The target is a zinc finger DksA/TraR C4-type domain-containing protein from Cystobacterineae.

Target sequence: MNMELLAREAQEALRQRSHRLRARASSGVEGLSFTQAEEQELRDIEDALARIAHGEFGRCARCGGAMGRHRLRAVPEARHCLTCAALAR

Starting nanobody, numbered sequentially along the chain: QLQLVESGGGLVQAGGSMRLSCAASGFISGLNIGWHRQAPGKQRELVAKIGGGSTNYDDSVKGRFTISRDNTKNTVYLQMNSLKVEDTAVYYCAALADVRGELRLYWGQGTQVTVSS

In silico complex, binder last:
Amino acid sequence: MNMELLAREAQEALRQRSHRLRARASSGVEGLSFTQAEEQELRDIEDALARIAHGEFGRCARCGGAMGRHRLRAVPEARHCLTCAALAR
Amino acid sequence: QLQLVESGGGLVQAGGSMRLSCAASGFISGLNIGWHRQAPGKQRELVAKIGGGSTNYDDSVKGRFTISRDNTKNTVYLQMNSLKVEDTAVYYCAALADVRGELRLYWGQGTQVTVSS
């Protein structure tokens, strides 16, 4: 499986999640019910989609190194490889 | 912190032209910068990008839109010709910049483009 295929899968998954979040907000049933967590998730999704569009999918924002395929499938919005993420804690 | 400010949006008739500007608070030479747009009820999508010695366009705007950069003014432009009603959206500038060892995505606030038939 190549990185281009992973990026397309990630794009589809992220678009689906974004569409679901936006559809919930537009329902109006809950009014001002958008939580901070939901707002942050939407920001993370939009940033990840933009990174894919700009050709930066799969690269760690800190070290520039390749991120693992398993991680990218599980957390397509991830910005850091596991090593850099652990160091930030 | 890189700040981006879009300008130049407004109302235009279909078939018309418009130029958007994205003014940056810092040097943009060599940076990966793009224009995105978001129509009501739709996902934000990349329209055009510049960087790495090349430009790329979404198929829906090829031949009609041109992205360019003026490094002396720290400004990126989107020239939009032959505008269609379907181009109606809020247009956002986005830049990837390495700040203090972290590659980050910076967004502007957006500028509205409305194309009337």
């Amino acid at each position: 499986m190549n990185m281009e295929l992973l990026a397309r899968e990630a794009q589809e998954a992220l678009r689906q999640r974004s569409h679901r979040l936006r559809a919930r907000a537009s329902s109006g049933v809950e009014g001002l019910s958008f939580t901070q967590a939901e707002e942050q998730e939407l920001r993370d999704i939009e940033d990840a989609l933009a990174r894919i569009a700009h050709g930066e999918f799969g690269r760690c924002a800190r070290c520039g190194g390749a991120m693992g395929r398993h991680r990218l499938r599980a957390v397509p919005e991830a910005r850091h490889c596991l090593t850099c993420a652990a160091l930030a804690r | 912190q890189l700040q981006l400010v879009e300008s130049g949006g407004g109302l235009v008739q279909a078939g018309g032209s418009m130029r958007l500007s994205c003014a940056a608070s810092g040097f943009i030479s060599g940076l990966n910068i793009g224009w995105h747009r978001q129509a009501p009820g739709k996902q934000r999508e990349l329209v055009a990008k510049i960087g790495g010695g090349s430009t790329n366009y979404d198929d829906s705007v090829k031949g009609r839109f041109t992205i360019s950069r003026d490094n002396t003014k720290n400004t990126v432009y989107l020239q939009m010709n032959s505008l269609k009603v379907e181009d109606t959206a809020v247009y956002y500038c986005a830049a990837l910049a390495d700040v203090r060892g972290e590659l980050r995505l910076y967004w502007g606030q957006g500028t509205q483009v409305t194309v009337s038939s």

All structures and binding outcomes here are predictions, with no laboratory measurement behind them.

## Mutant 1

The nanobody receives p.Ile33Ser, p.Glu102Phe, p.Leu103Trp and p.Leu105Trp. Its CDR1 Ile33 grazes target His54; in CDR3, Glu102 pairs with target Arg79, Leu103 lies against target Glu56 and Ala61, and Leu105 against target Asp47. Predicted binding is greatly reduced, and no reliable pose emerges. A lost salt bridge and added aromatic bulk may both contribute.

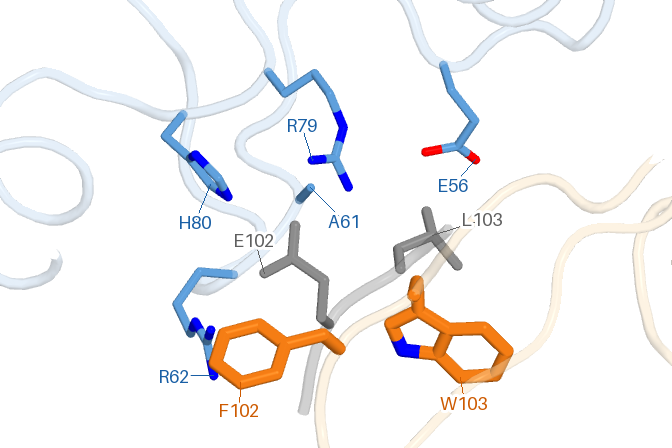
Replacements p.Glu102Phe and p.Leu103Trp on the parent pose, with old side chains gray, new ones orange, and target residues, including Glu56, Ala61 and Arg79, blue. In every panel, a dashed line is a polar contact in that particular model; a bond that most other predictions lack is treated as absent in the text.

## Mutant 2

The replacements are p.Asn32Leu and p.Gly101Asp. Binder Asn32, in CDR1, hydrogen-bonds to the backbone and side chain of target His54, while Gly101 skims target Ala61 and Arg62. The mutant scores far below the parent. Its placement is uncertain, perhaps because leucine cannot supply those hydrogen bonds.

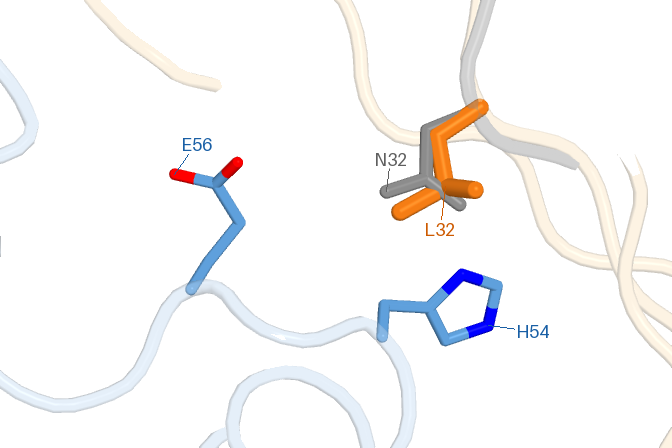
Replacement p.Asn32Leu on the parent pose, near target His54 and Glu56.

## Mutant 3

Here p.Ile33Val shortens a side chain bordering target His54, and p.Ser54Ile alters a CDR2 serine with no lasting target contact. The pair is expected to reduce affinity sharply. No dependable complex results, which these sparse contacts do not explain.

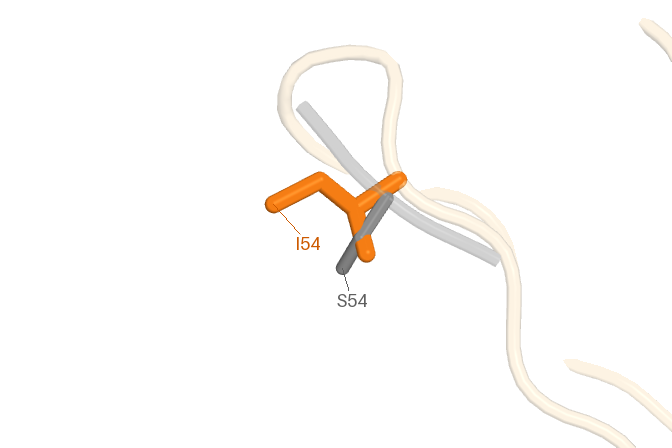
Replacement p.Ser54Ile on the parent pose, with no target residue nearby.

## Mutant 4

This mutant combines p.Gly34Tyr, p.Glu102Met, p.Arg104Asp and p.Leu105Asn. The original residues respectively brush the target's His54, pair with its Arg79, approach that same arginine and touch its Asp47. The modelled interface deteriorates severely, leaving no settled pose. Crowding at position 34 or the lost salt bridge may outweigh any relief of arginine–arginine repulsion.

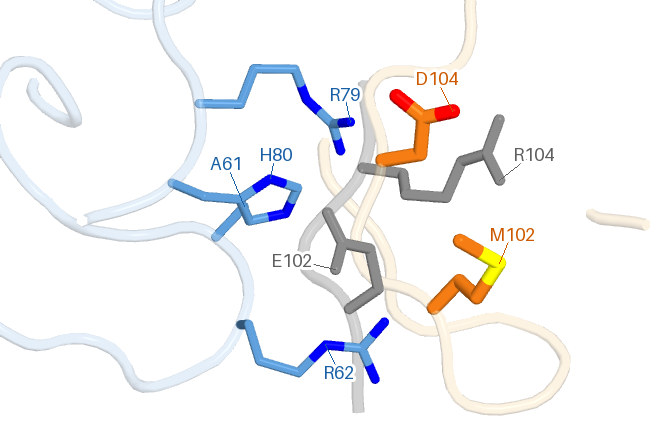
Replacements p.Glu102Met and p.Arg104Asp on the parent pose, near target Arg79 and His80.

## Mutant 5

Alone, p.Leu103Arg changes the leucine that rests on target Glu56 and shares a backbone hydrogen bond with target Ala61. Predicted binding is improved, and this mutant becomes the parent. Arg103 keeps those contacts and adds a salt bridge to Glu56, which probably outweighs its proximity to target Arg59. Arginine suits such a site because its hydrocarbon stem can pack while its tip pairs with an acid. Meanwhile, binder Leu105 shifts from target Asp47 to Ala50 and His54.

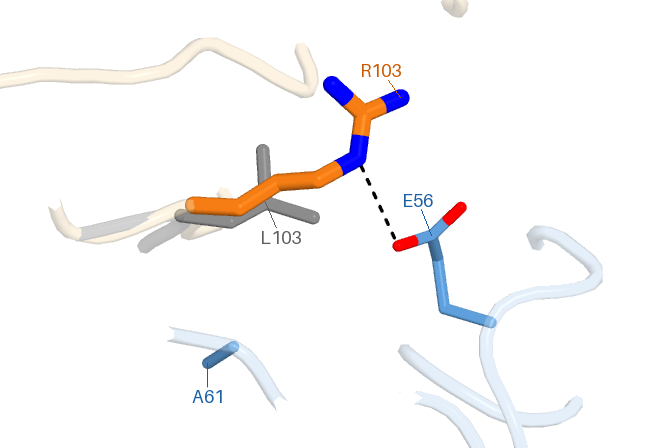
Replacement p.Leu103Arg with target Glu56 and Ala61.

## Mutant 6

With p.Gly34Pro, a rigid ring replaces the glycine brushing target His54. This is predicted to destabilize the complex greatly. The nanobody docks differently, with Pro34 against target Leu32, suggesting that proline's shape or backbone constraints conflict with the earlier arrangement.

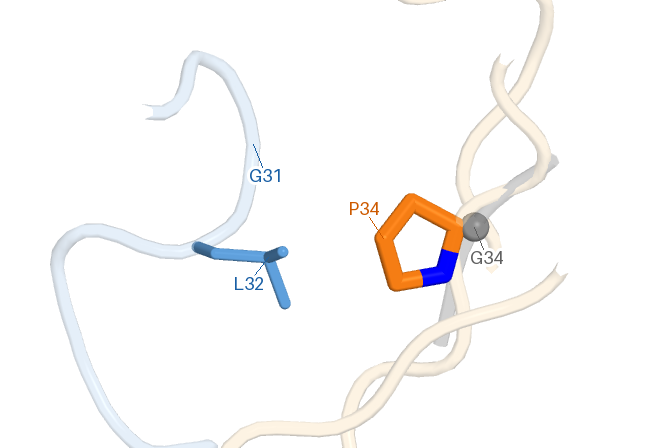
Replacement p.Gly34Pro near target Gly31 and Leu32, with the parent overlaid on the new pose.

## Mutant 7

The parent receives p.Gly34Ala, p.Gly101Asp, p.Glu102Arg and p.Arg103Gly. Both glycines make only glancing contact, whereas Glu102 pairs with target Arg62 and Arg79, and Arg103 with target Glu56. Predicted binding is much reduced, without a credible pose. Charge is a likely cause: these salt bridges are removed, and position 102 would now face like charges.

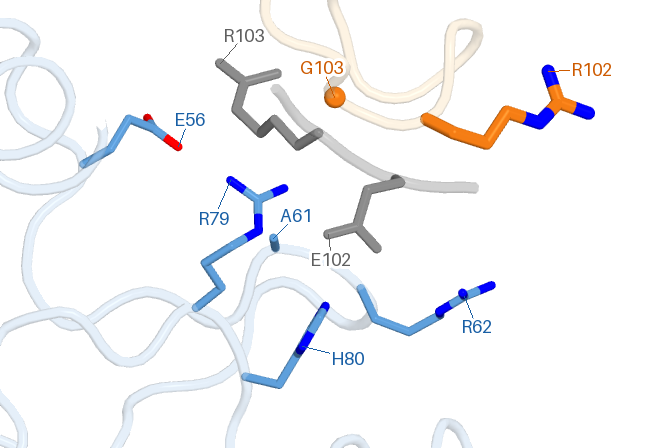
Replacements p.Glu102Arg and p.Arg103Gly on the parent pose, near target Glu56, Arg62 and Arg79.

## Mutant 8

Replacements p.Asn32Leu, p.Gly34Thr, p.Gly101Tyr and p.Arg103Leu affect the same glycines, the asparagine bonded to target His54 and the arginine paired with target Glu56. The result scores far below the parent and cannot be placed reliably. Losing two polar anchors is a plausible reason.

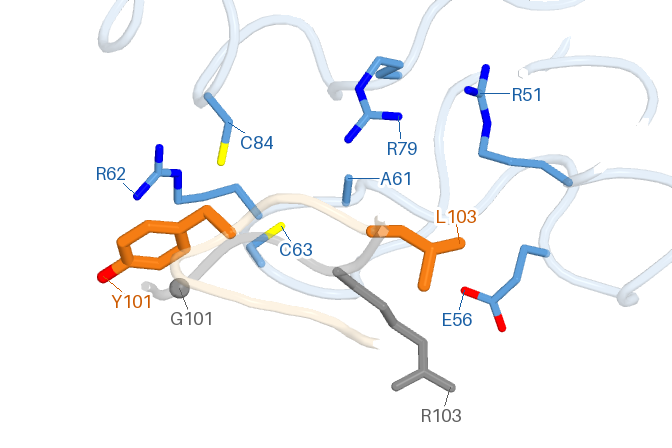
Replacements p.Arg103Leu and p.Gly101Tyr on the parent pose, near target Glu56, Ala61 and Arg62.

## Mutant 9

Here p.Asn32Gly, p.Gly34Leu and p.Leu105Ile alter three neighbours of target His54, while p.Leu96Tyr alters a CDR3 leucine touching target Glu56. Together they are expected to reduce affinity steeply. No clear pose remains, possibly because hydrogen bonds and shape complementarity around the histidine suffer together.

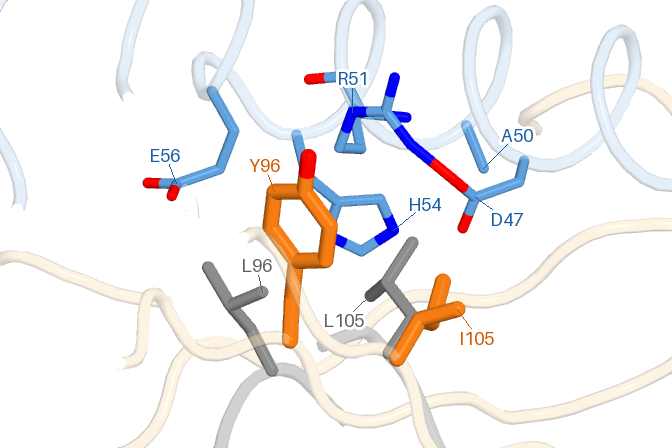
Replacements p.Leu96Tyr and p.Leu105Ile on the parent pose, near target Ala50, His54 and Glu56.

## Mutant 10

Two binder leucines become aromatic through p.Leu96His and p.Leu105Tyr. The first contacts target Glu56, the second target Ala50 and His54. The modelled interface deteriorates greatly and its geometry becomes uncertain. Flat rings may fit these spaces poorly.

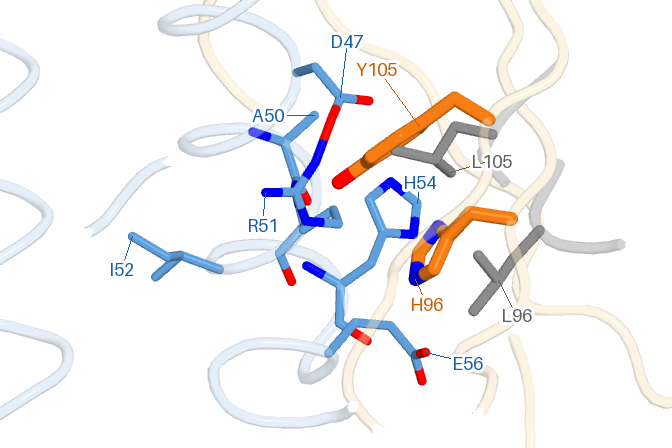
Replacements p.Leu96His and p.Leu105Tyr on the parent pose, near target Ala50, His54 and Glu56.

## Mutant 11

The pair p.Asn32Pro and p.Arg104His changes the hydrogen-bond partner of target His54 and an arginine that scarcely reaches target Arg79. Predicted binding is sharply reduced, with no trustworthy pose. Loss of the asparagine's amide is a reasonable suspect, although its effect is not isolated.

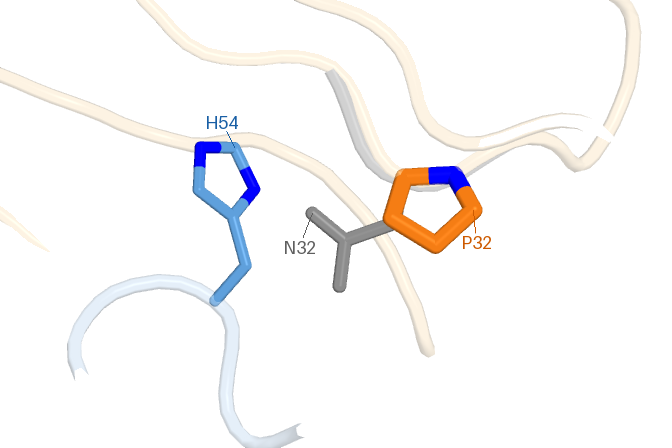
Replacement p.Asn32Pro on the parent pose, beside target His54.

## Mutant 12

On its own, p.Leu105Asn changes the leucine lying against target Ala50 and His54. It is predicted to destabilize the complex severely, and no convincing pose emerges. An amide probably pays a price for shedding water against this largely nonpolar patch.

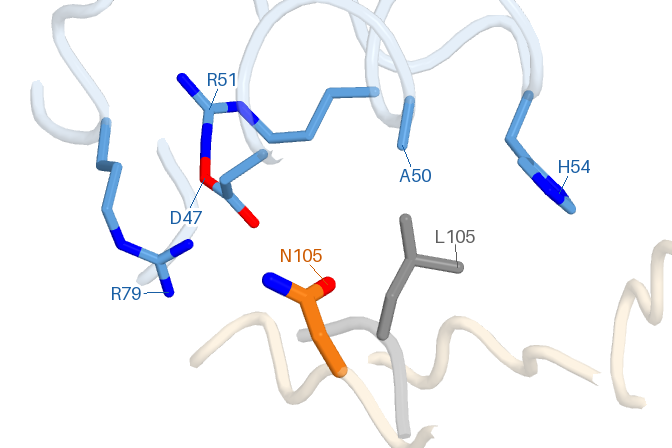
Replacement p.Leu105Asn on the parent pose, near target Asp47, Ala50 and His54.

## Mutant 13

Replacements p.Ala94Thr and p.Leu96Lys alter an alanine grazing target His54 and the leucine against target Glu56. The mutant scores far below the parent, with its placement unresolved. Despite the nearby acid, lysine may be too enclosed here, or threonine may crowd the histidine.

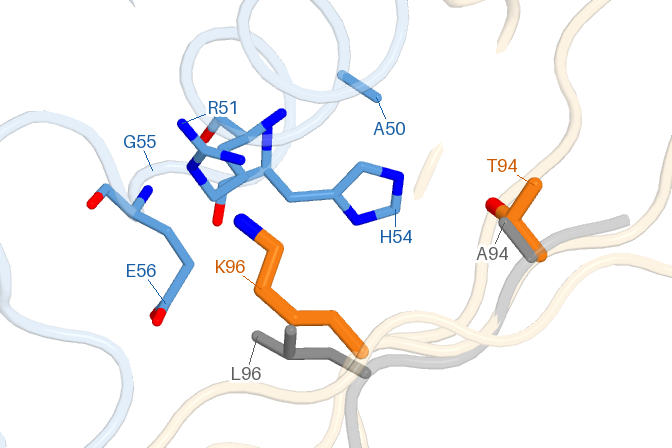
Replacements p.Ala94Thr and p.Leu96Lys on the parent pose, near target His54 and Glu56.

## Mutant 14

This mutant carries p.Ile33Val, p.Ser54Ile, p.Arg100Asn and p.Arg103Leu. Binder Arg100 just reaches target Arg62, Arg103 pairs with target Glu56, and the other two make little or no contact. Expected affinity is greatly reduced, and no firm pose appears. The lost salt bridge may matter, but the first two replacements already fare badly in mutant 3.

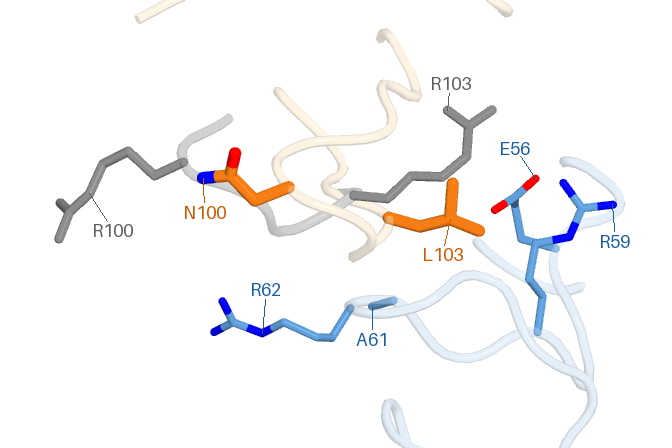
Replacements p.Arg100Asn and p.Arg103Leu on the parent pose, near target Glu56 and Arg62.

## Mutant 15

Now p.Leu96Tyr appears alone, replacing the leucine against target Glu56. The modelled interface deteriorates drastically, leaving no reliable arrangement. Alongside the histidine and lysine mutants, this suggests that position 96 favors a compact, nonpolar side chain.

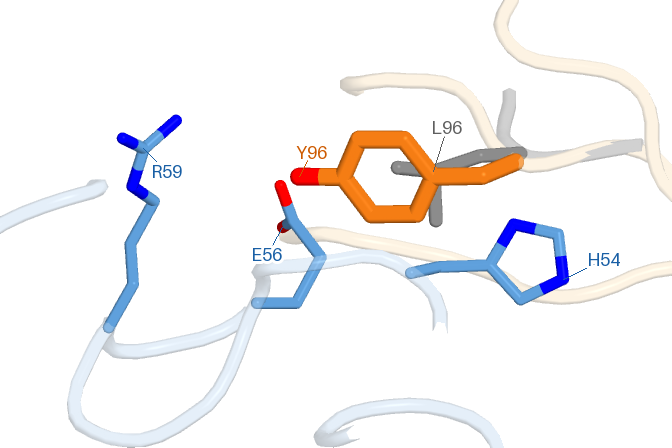
Replacement p.Leu96Tyr on the parent pose, near target His54, Glu56 and Arg59.

## Mutant 16

Here p.Gly51Arg changes a CDR2 glycine without persistent target contact, and p.Leu105Ala trims the leucine on target Ala50 and His54. The pair is expected to enhance affinity, and both pass into the new parent. Arg51 forms a salt bridge with target Glu56, which also gains a hydrogen bond from binder Asn32. Ala105 touches target Asp47 and hydrogen-bonds to it through its backbone, while binder Glu102 loses its pairing with target Arg62. Fuller engagement of Glu56 may explain the gain, though neither replacement is tested alone.

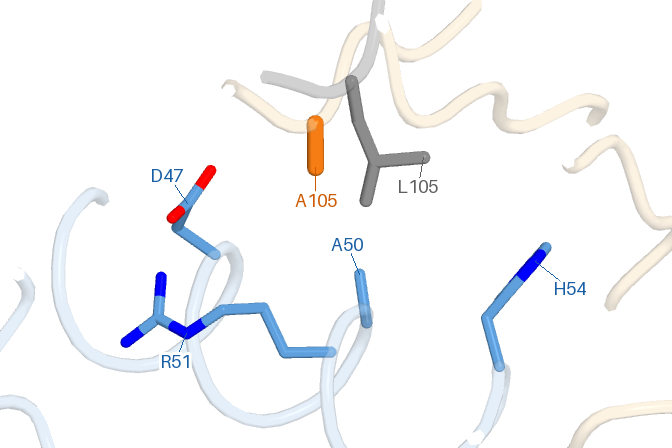
Replacement p.Leu105Ala with target Asp47, Ala50 and His54.

## Mutant 17

The replacements are p.Gly34Ile, p.Arg51Lys, p.Leu96Glu and p.Arg104Glu. The old residues respectively skim the target's His54, pair with its Glu56, touch both, and lie against its Arg79. Predicted binding is heavily reduced, with no secure pose. An acid beside target Glu56 and bulk at binder position 34 are both plausible liabilities.

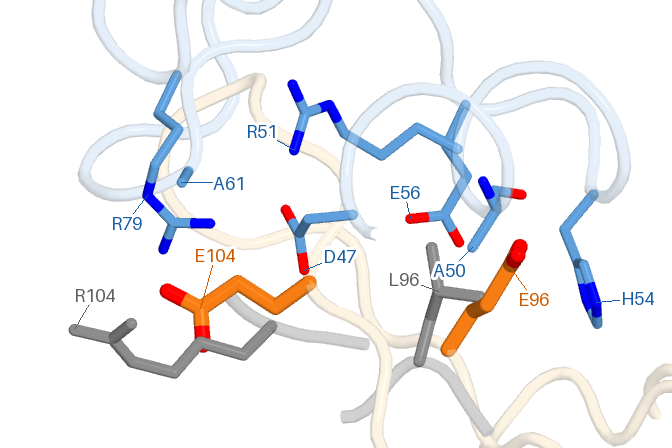
Replacements p.Leu96Glu and p.Arg104Glu on the parent pose, near target His54, Glu56 and Arg79.

## Mutant 18

With p.Ile33Phe, a residue in marginal contact with target His54 becomes aromatic. The mutant scores far below the parent. Phe33 makes equally little contact, so the interface offers no explanation; the nanobody's internal packing may be disturbed.

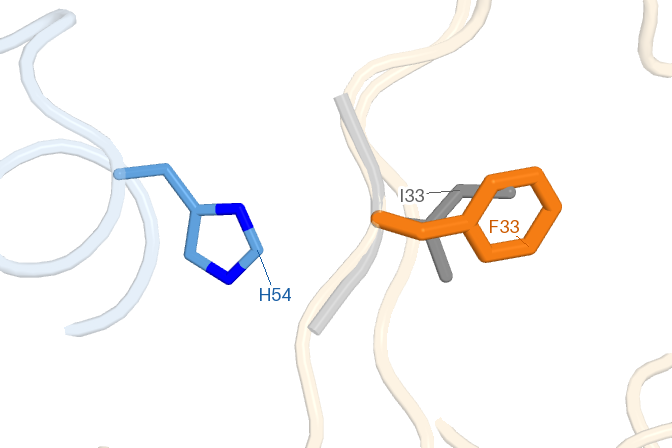
Replacement p.Ile33Phe with target His54.

## Mutant 19

This mutant combines p.Ile33Leu, p.Ala97Lys, p.Asp98Thr and p.Ala105Leu. Binder Ile33 grazes target His54, Ala105 contacts target Asp47, and the other two have no regular target partner. The set is predicted to stabilize the complex and is retained. Leu105 rests on Asp47 without the backbone hydrogen bond, Leu33 stays marginal, and Lys97 and Thr98 gain no steady contact. In the framework, His36 regains contact with target Ala50, and Gln43 moves from target Arg15 to Ser18 and Leu49. The benefit may be indirect and cannot be assigned to one replacement.

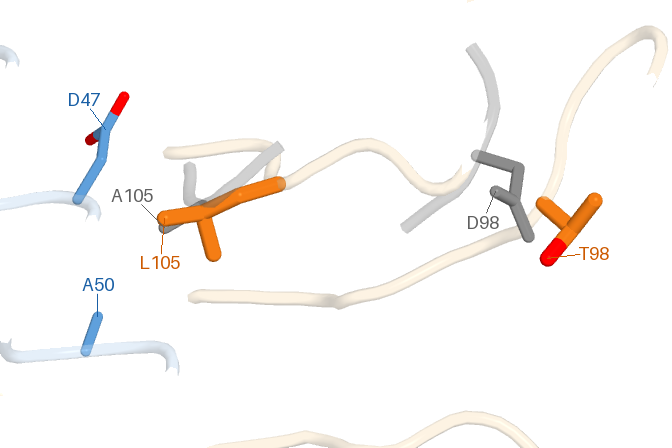
Replacements p.Ala105Leu and p.Asp98Thr with target Asp47 and Ala50.

## What the predictions favor

Mutant 19 is the best design overall and scores far above the starting nanobody, with a confidently modelled interface. It carries p.Ile33Leu, p.Gly51Arg, p.Ala97Lys, p.Asp98Thr and p.Leu103Arg.

Final sequence: QLQLVESGGGLVQAGGSMRLSCAASGFISGLNLGWHRQAPGKQRELVAKIRGGSTNYDDSVKGRFTISRDNTKNTVYLQMNSLKVEDTAVYYCAALKTVRGERRLYWGQGTQVTVSS

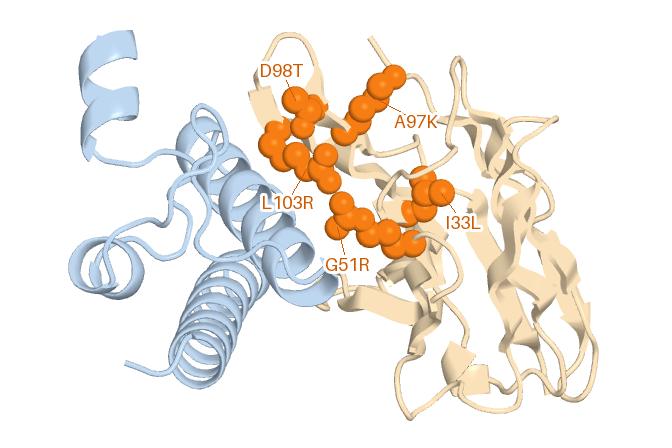
The final complex, with the target pale blue, the binder pale orange and side chains that differ from the start as orange spheres.

The predictions favor a binder that surrounds target His54 and Glu56. The histidine takes hydrogen bonds from binder Asn32 and His36, with nonpolar packing from Leu46 and Leu96. The glutamate pairs with binder arginines at 51 and 103, of which only Arg103 shows its benefit in isolation.

Around this centre, the models favor an acid at binder position 102 for target Arg79, a backbone hydrogen bond from 103 to target Ala61, and leucine at 105 (or alanine, alongside Arg51) with Trp107 near target Asp47 and Ala50. Framework Arg44 and Glu45 add salt bridges to target Glu46 and Arg15, respectively.

The clearest things to avoid in the binder are phenylalanine at 33, proline at 34, tyrosine at 96 and asparagine at 105. Combined replacements also argue, less directly, for keeping Asn32, Gly34 and Glu102. Light contact does not make a position free to change: every mutant that gives Gly34 a side chain is predicted to bind far more weakly.